User: The target is a probable type II DNA modification enzyme from Vagococcus.

Target sequence: MMTKILENEWAYQKYFVMAHSQKEYLYIRQLFSTTNENLEEEFKEAILHAEQTPPTKGSLTNAYQHVWGYFKKCATSEEKEKFQALLNSLPLDEEDIRSFCQNLSIKYDKKYLLQSRILFPK

Starting minibinder: NEEEELEELAEELQKLPDEELVEAIREIMRKYGVSGEKLIEAYEDVVRERGLEGESRSLRLMRLIAEIEQ

Modelled complex:
């Protein structure tokens, strides 16, 4: 019950955390892969810490490459080229790659991404 | 090649019912010598490419792999 609620929240937060800190991303994955009586508290604290961590070219590139995995088999050659160009421009103009991936998520009806903080913050 | 084999193994895992996962993971890791880290990444690639819902199956897989590697 509580674990399911936290798992759904992790699905929402995952790529956002990855975009800010690979360290926090791996830490949170570890929290869920072990038995932890304080899972909820440690998870929420890790999210807050990620929010306070400025993203880098590396962490943004990693996160958006994972997001691209959802379009890899359906995207056109033109979309692939545009994605690569936007990726190479990081960390500059992150809003551009975010907008592009938002549009692709809607175009291809990617439900997981439509519920993901990195592209569609609540 | 190794990447293609991992993708095929990950596809098999994705199709299995939850109660069969422990033995399947154990056999894959023993027979093919693949690390748990590589197996979970391959599994997550399949999940992303197929647009599968939910996070709980991936987290369960990570938990099972951690137990097996202990």
């Amino acid at each position: 019950m509580m674990t399911k609620i936290l798992e759904n929240e992790w699905a929402y937060q995952k790529y956002f955390v990855m975009a800010h800190s690979q360290k926090e991303y791996l830490y949170i994955r570890q929290l869920f892969s072990t038995t932890n009586e304080n899972l909820e508290e440690e998870f929420k604290e890790a999210i807050l810490h990620a929010e306070q961590t400025p993203p880098t070219k590396g962490s943004l590139t990693n996160a958006y490459q994972h997001v691209w995995g959802y379009f890899k088999k359906c995207a056109t050659s033109e979309e692939k080229e545009k994605f690569q160009a936007l990726l190479n421009s990081l960390p500059l103009d992150e809003e551009d790659i975010r907008s592009f991936c938002q549009n692709l998520s809607i175009k291809y009806d990617k439900k997981y991404l439509l519920q993901s903080r990195i592209l569609f913050p609540k | 090649n190794e990447e293609e084999e991992l993708e095929e193994l990950a596809e098999e895992l994705q199709k299995l019912p939850d109660e069969e996962l422990v033995e399947a993971i154990r056999e894959i890791m023993r027979k093919y010598g693949v690390s748990g880290e590589k197996l979970i990444e391959a599994y997550e690639d399949v999940v992303r490419e197929r647009g599968l819902e939910g996070e709980s199956r991936s987290l369960r897989l990570m938990r099972l792999i951690a137990e097996i590697e202990q």

All structures and binding outcomes here are computed predictions, not experimental measurements.

What happens in the first step, changing the binder's Glu44 to Leu?

Advisor: Predicted affinity is lower. The edit swaps an acid in the binder's third helix for a hydrophobic side chain. Neither version settles reliably on the target, so contacts cannot explain the drop. The starting design remains the running best.

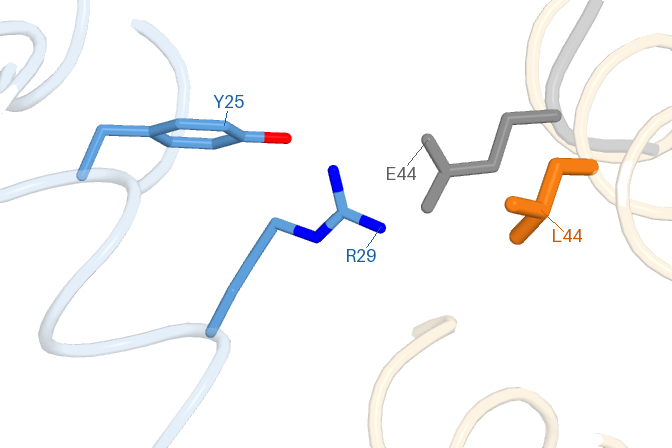
Binder Glu44 to Leu near target Tyr25 and Arg29, with the old side chain gray, the new one orange and target residues blue. Each close-up shows one of several predicted models, with close polar atoms joined by dashes; only those that persist from model to model count as bonds in the text.

User: What about Glu44 to Val?

Advisor: This also underperforms in silico. Valine removes the same charge and is less suited to a helix, but the binder's placement is still too uncertain to point to a cause. The edit is dropped.

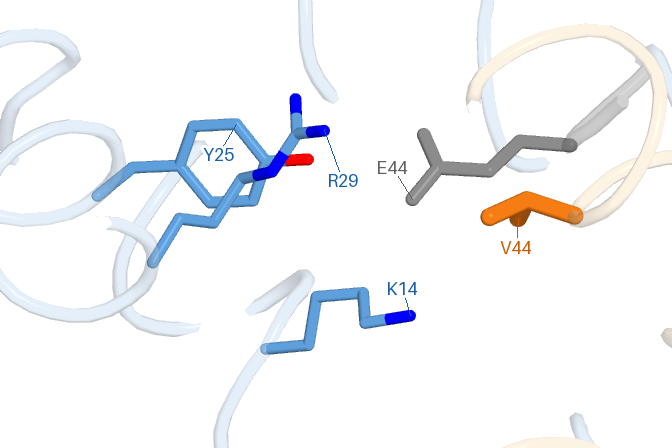
Binder Glu44 to Val, with target Lys14, Tyr25 and Arg29.

User: And Glu49 to Ala, Arg63 to Lys and Ala66 to Glu together?

Advisor: The result is a poorer predicted binder. An acid leaves the third helix, while the fourth gains an acid and trades one base for another. No dependable binding arrangement emerges to explain the loss, and the starting design stays.

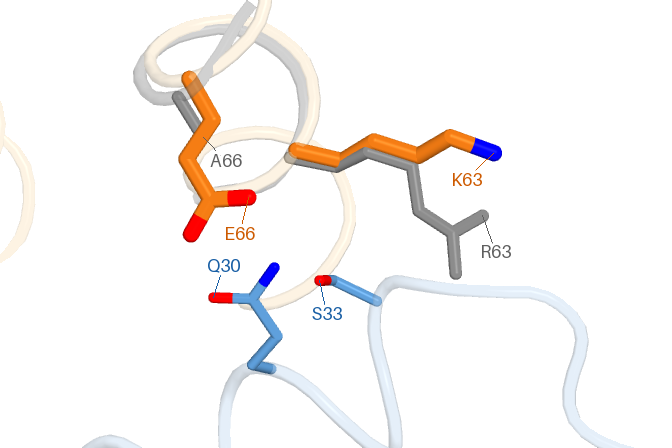
Arg63 to Lys and Ala66 to Glu near target Gln30 and Ser33, with the old binder laid onto the new pose.

User: How do Glu44 to Tyr, Glu55 to Lys and Met62 to Trp fare?

Advisor: They are predicted to diminish binding. The set adds bulky aromatic rings and reverses a charge, yet the binder still has no clear docking position. The edits cannot be judged separately, and none is kept.

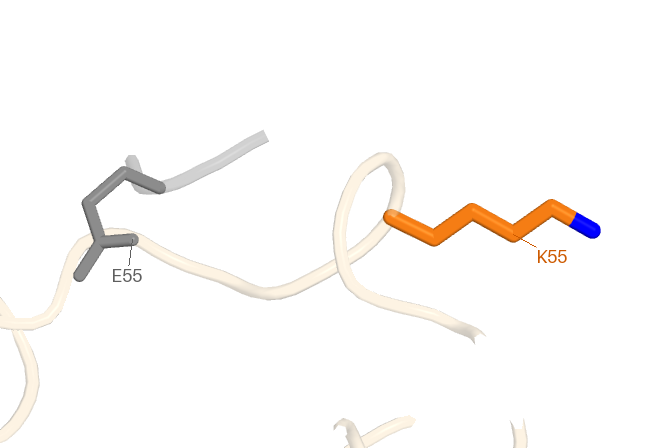
Binder Glu55 to Lys, with the old binder laid onto the new pose and no target residue close enough to draw.

User: What comes of Arg50 to Tyr, Ser58 to Met and Met62 to Gln?

Advisor: Predicted affinity is much higher, and this becomes the running best. The binder now takes up a defined position, with its third and fourth helices against the target. Gln62, in the fourth, lies against target Arg29 and hydrogen bonds to it, as an amide oxygen readily can. Tyr50 and Met58 make no consistent contact with the target, though they could help by shaping the binder itself. The gain belongs to the set as a whole.

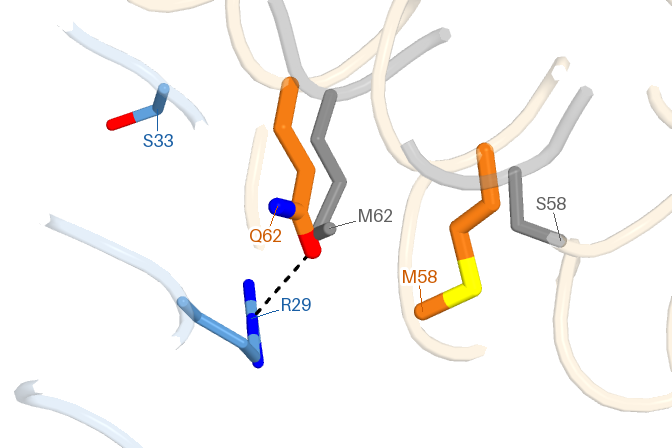
Binder Met62 to Gln and Ser58 to Met, with target Arg29 and Ser33.

User: From there, what does Gln62 to Asp do?

Advisor: It underperforms in silico. Asp62 forms a salt bridge with target Arg29 in place of glutamine's hydrogen bond and packing, and binder Glu55 gains contact with target Ala11. Pairing an acid with arginine looks favorable, so the contacts offer no clear reason for the decline. Gln62 stays in the running best.

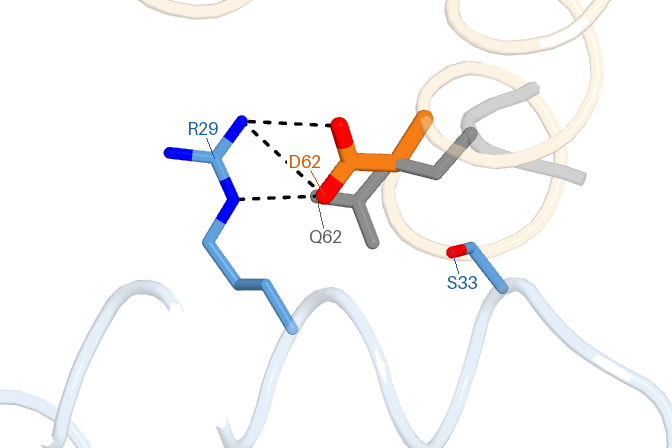
Binder Gln62 to Asp, with target Arg29 and Ser33.

User: What about Val47 to Leu, Ser56 to Asp and Leu59 to Phe?

Advisor: This is a far poorer predicted binder, and it is set aside. In the running best, Val47 rests against target Tyr112, Ser56 hydrogen bonds to target Glu7, and Leu59 nestles against target Glu7, Trp10 and Phe32. The variant has no reliable placement. Asp56 may repel target Glu7, and the larger hydrophobic side chains may crowd their sites, but these possibilities are not separated.

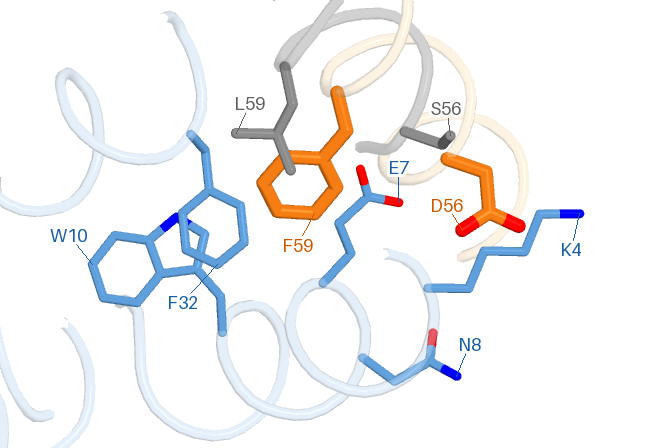
Binder Leu59 to Phe and Ser56 to Asp, with target Lys4, Glu7, Asn8, Trp10 and Phe32.

User: And Glu37 to Ile, Arg48 to Tyr and Gln62 to Glu?

Advisor: Predicted affinity is much lower, so these are not kept. Before the edits, binder Glu37 forms a salt bridge with target Arg29, which Gln62 also engages. Binder Arg48 hydrogen bonds to the backbone of target His66 and lies across Gly69 and Tyr70. Afterward the docking becomes uncertain. Isoleucine cannot pair with a charge and tyrosine lacks arginine's flexibility, so either could contribute, and Glu62 cannot be judged alone.

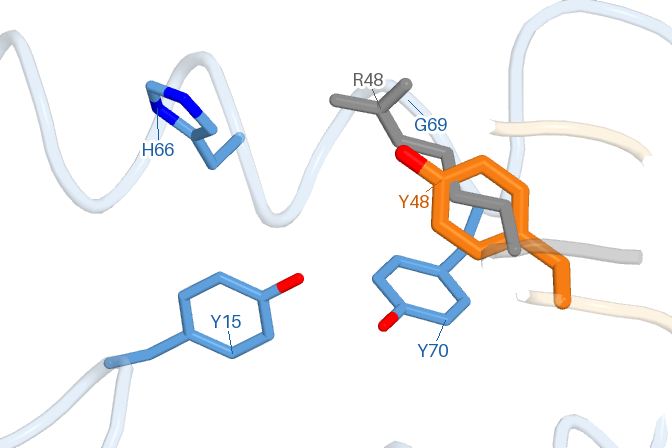
Binder Arg48 to Tyr, with target Tyr15, His66, Gly69 and Tyr70.

User: How does the design respond to Ile40 to Ala, Met58 to Ala and Gln62 to Met?

Advisor: It underperforms badly in silico, leaving the running best unchanged. Binder Ile40 only grazes target Arg29 and Met58 has no regular target partner, yet the variant loses its defined position. Met62 gives up the amide that hydrogen bonds to target Arg29, while the alanines might weaken the binder's own packing. Either effect could matter.

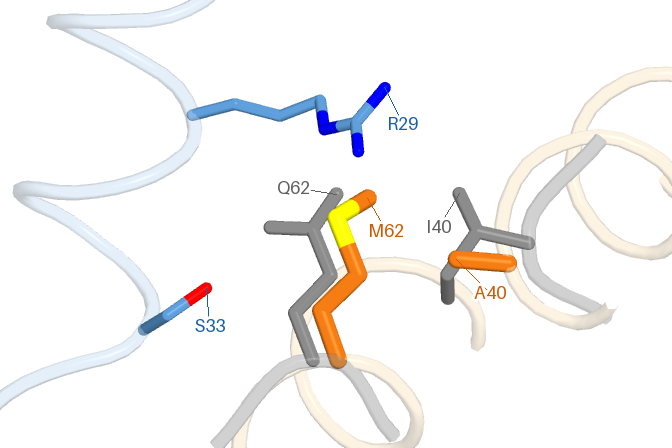
Binder Gln62 to Met and Ile40 to Ala, with target Arg29 and Ser33.

User: What happens with Glu37 to Tyr, Val47 to Gln and Glu55 to Pro?

Advisor: They are predicted to diminish binding sharply and are discarded. Binder Glu55 normally packs against target Lys14, forms a salt bridge with it and hydrogen bonds to target Tyr112. Proline offers neither polar interaction and can distort a helix. The set also removes the acid facing target Arg29 and puts a polar group where Val47 meets target Tyr112. No convincing pose remains, plausibly through the combined losses.

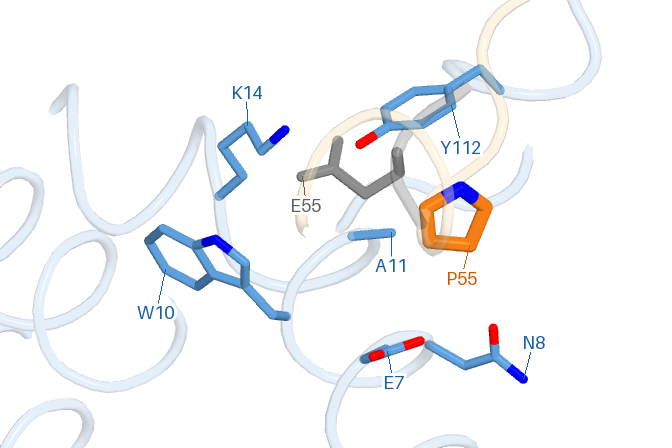
Binder Glu55 to Pro, with target Glu7, Asn8, Trp10, Ala11, Lys14 and Tyr112.

User: What about Glu44 to Asp, Glu55 to Asp and Arg63 to Glu?

Advisor: Predicted affinity is far lower, and the running best stands. Binder Glu44 and Glu55 both form salt bridges with target Lys14, while binder Arg63 touches target Ser33 and hydrogen bonds to the backbone of Phe32. The variant cannot be placed with confidence. Aspartate keeps the charge but is one carbon shorter, so reach may matter around target Lys14, although the charge reversal at binder position 63 clouds that reading.

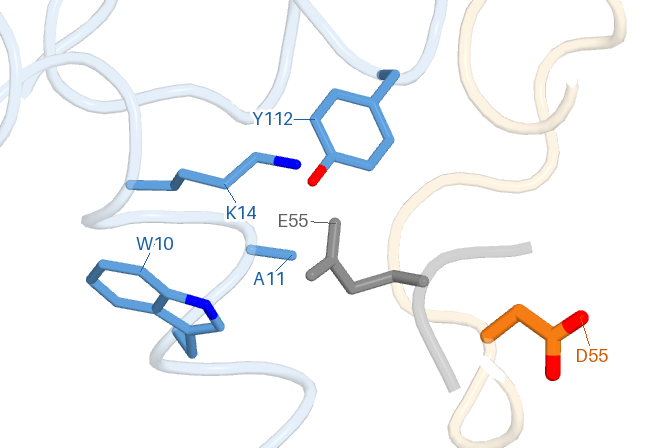
Binder Glu55 to Asp near target Trp10, Ala11, Lys14 and Tyr112, with the variant laid onto the earlier design's pose.

User: And Asp45 to Glu by itself?

Advisor: That is a better predicted binder and the new running best. Asp45, in the binder's third helix, only brushes target Lys72, whereas Glu45 forms a salt bridge with target Lys73. The extra carbon probably carries the acid within range of this positive patch.

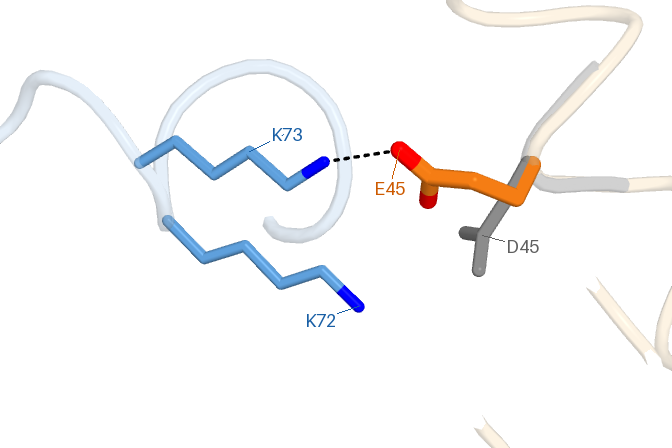
Binder Asp45 to Glu, with target Lys72 and Lys73.

User: With Glu45 in place, what does Gln62 to Asp do?

Advisor: This time it outperforms in silico and joins the running best. Binder Gln62 packs against target Arg29 and hydrogen bonds to it, backbone included, and Asp62 trades those contacts for a salt bridge. The same bridge forms in the earlier step where this edit loses, so it cannot alone explain the gain. The two backgrounds differ only at binder position 45, which suggests a dependence on context or some variability in the predictions.

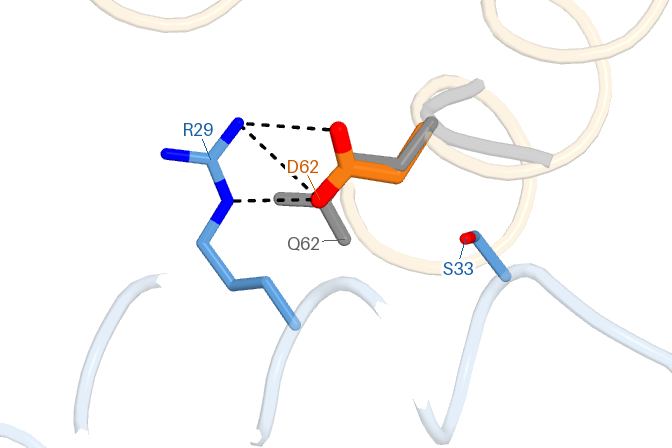
Binder Gln62 to Asp in the Glu45 design, with target Arg29 and Ser33.

User: How about Leu52 to Pro, Arg63 to Ala and Ala66 to Lys?

Advisor: Predicted affinity is much lower, so none carries forward. Binder Leu52 lightly touches target Asn8, Ala11 and Tyr112, while Pro52 meets target Gln115 instead. Ala63 keeps contact with target Ser33 but loses arginine's hydrogen bond to Thr35. Binder Ala66 just skims target Ser33, whereas Lys66 brings a positive charge close to target Arg29.

Elsewhere, binder Glu55 gains contact with target Trp10 and Ala11, but Glu44 loses target Tyr25 and His66, and Val47 loses target Tyr112. Repulsion and a proline in the fourth helix may together shift the interface.

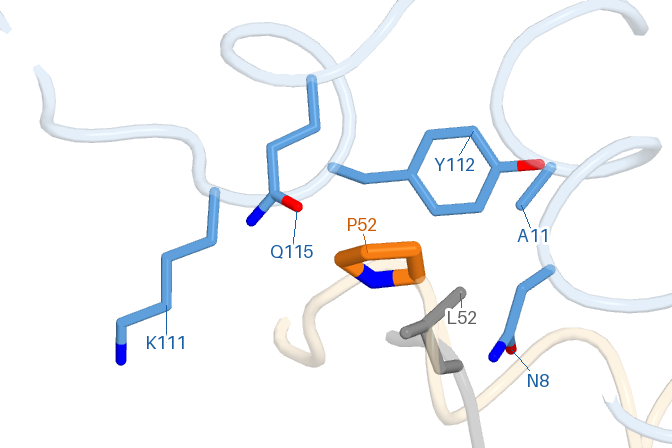
Binder Leu52 to Pro, with target Asn8, Ala11, Lys111, Tyr112 and Gln115.

User: What does Gln14 to Glu do?

Advisor: It is predicted to diminish binding greatly and is dropped. Neither side chain at this position in the binder's first helix keeps contact with the target. Even so, binder Glu44 loses target Tyr25 and His66, and Glu45 loses its salt bridge with target Lys73, while binder Leu52 and Glu55 gain contact with target Asn8 and Ala11, respectively. The effect seems indirect, and the contacts do not show how it arises.

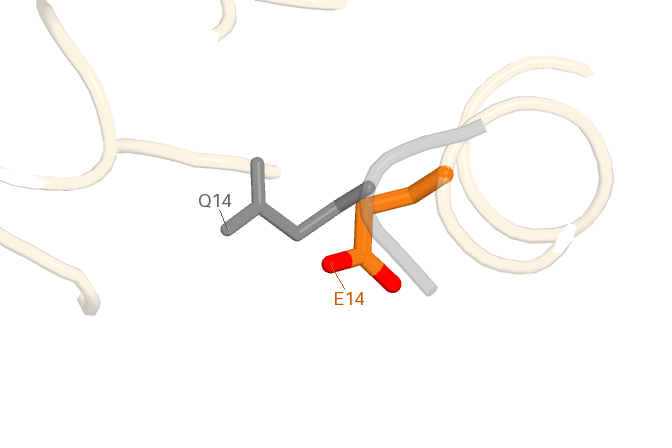
Binder Gln14 to Glu, with no target residue close enough to draw.

User: And Arg63 to Glu on its own?

Advisor: Predicted affinity is about the same, and the running best keeps Arg63. Glu63 still packs against target Ser33 but lacks the hydrogen bond to Thr35, so that bond appears dispensable. This hints that the shortened acids matter more in the earlier set containing Glu63, though the background differs.

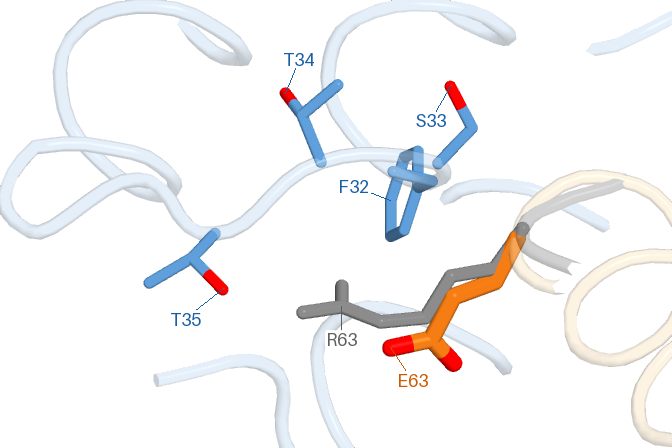
Binder Arg63 to Glu, with target Phe32, Ser33, Thr34 and Thr35.

User: Which design is best overall, and what does this target want?

Advisor: The best carries Asp45 to Glu, Arg50 to Tyr, Ser58 to Met and Met62 to Asp, by way of Gln. It is a far better predicted binder than the start, with a confidently modelled interface.

Final sequence: NEEEELEELAEELQKLPDEELVEAIREIMRKYGVSGEKLIEAYEEVVREYGLEGESRMLRLDRLIAEIEQ

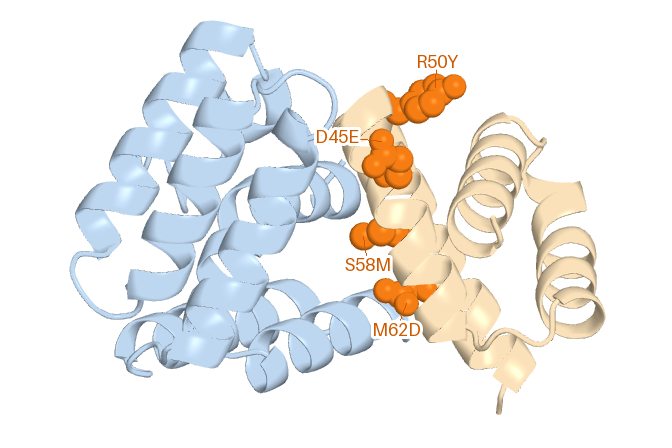
The whole final complex, with the target pale blue, the binder pale orange and side chains that differ from the start as orange spheres.

The predictions favor acids on the binder's third and fourth helices facing the target's basic residues. Binder Glu37 and Asp62 pair with target Arg29, although aspartate beats glutamine only alongside Glu45. Binder Glu44 and Glu55 pair with target Lys14 and hydrogen bond to target Tyr25 and Tyr112, respectively. Binder Glu45 reaches target Lys72 and Lys73, and gives the clearest evidence that side-chain length matters.

Modest hydrophobic side chains supply packing, with binder Val47 against target Tyr112 and Leu59 against target Trp10 and Phe32. Binder Ser56 provides a small hydrogen-bonding partner for target Glu7, and Arg48 covers target Gly69 and Tyr70 despite lying near the like charge of Lys72. Binder position 63 accepts either Arg or Glu.

The predictions disfavor Glu at binder position 14. Less certainly, since the edits come in sets, they argue against removing or shortening the interface acids, enlarging Val47 and Leu59, putting proline in the fourth helix, and placing like charges beside target Glu7 or Arg29.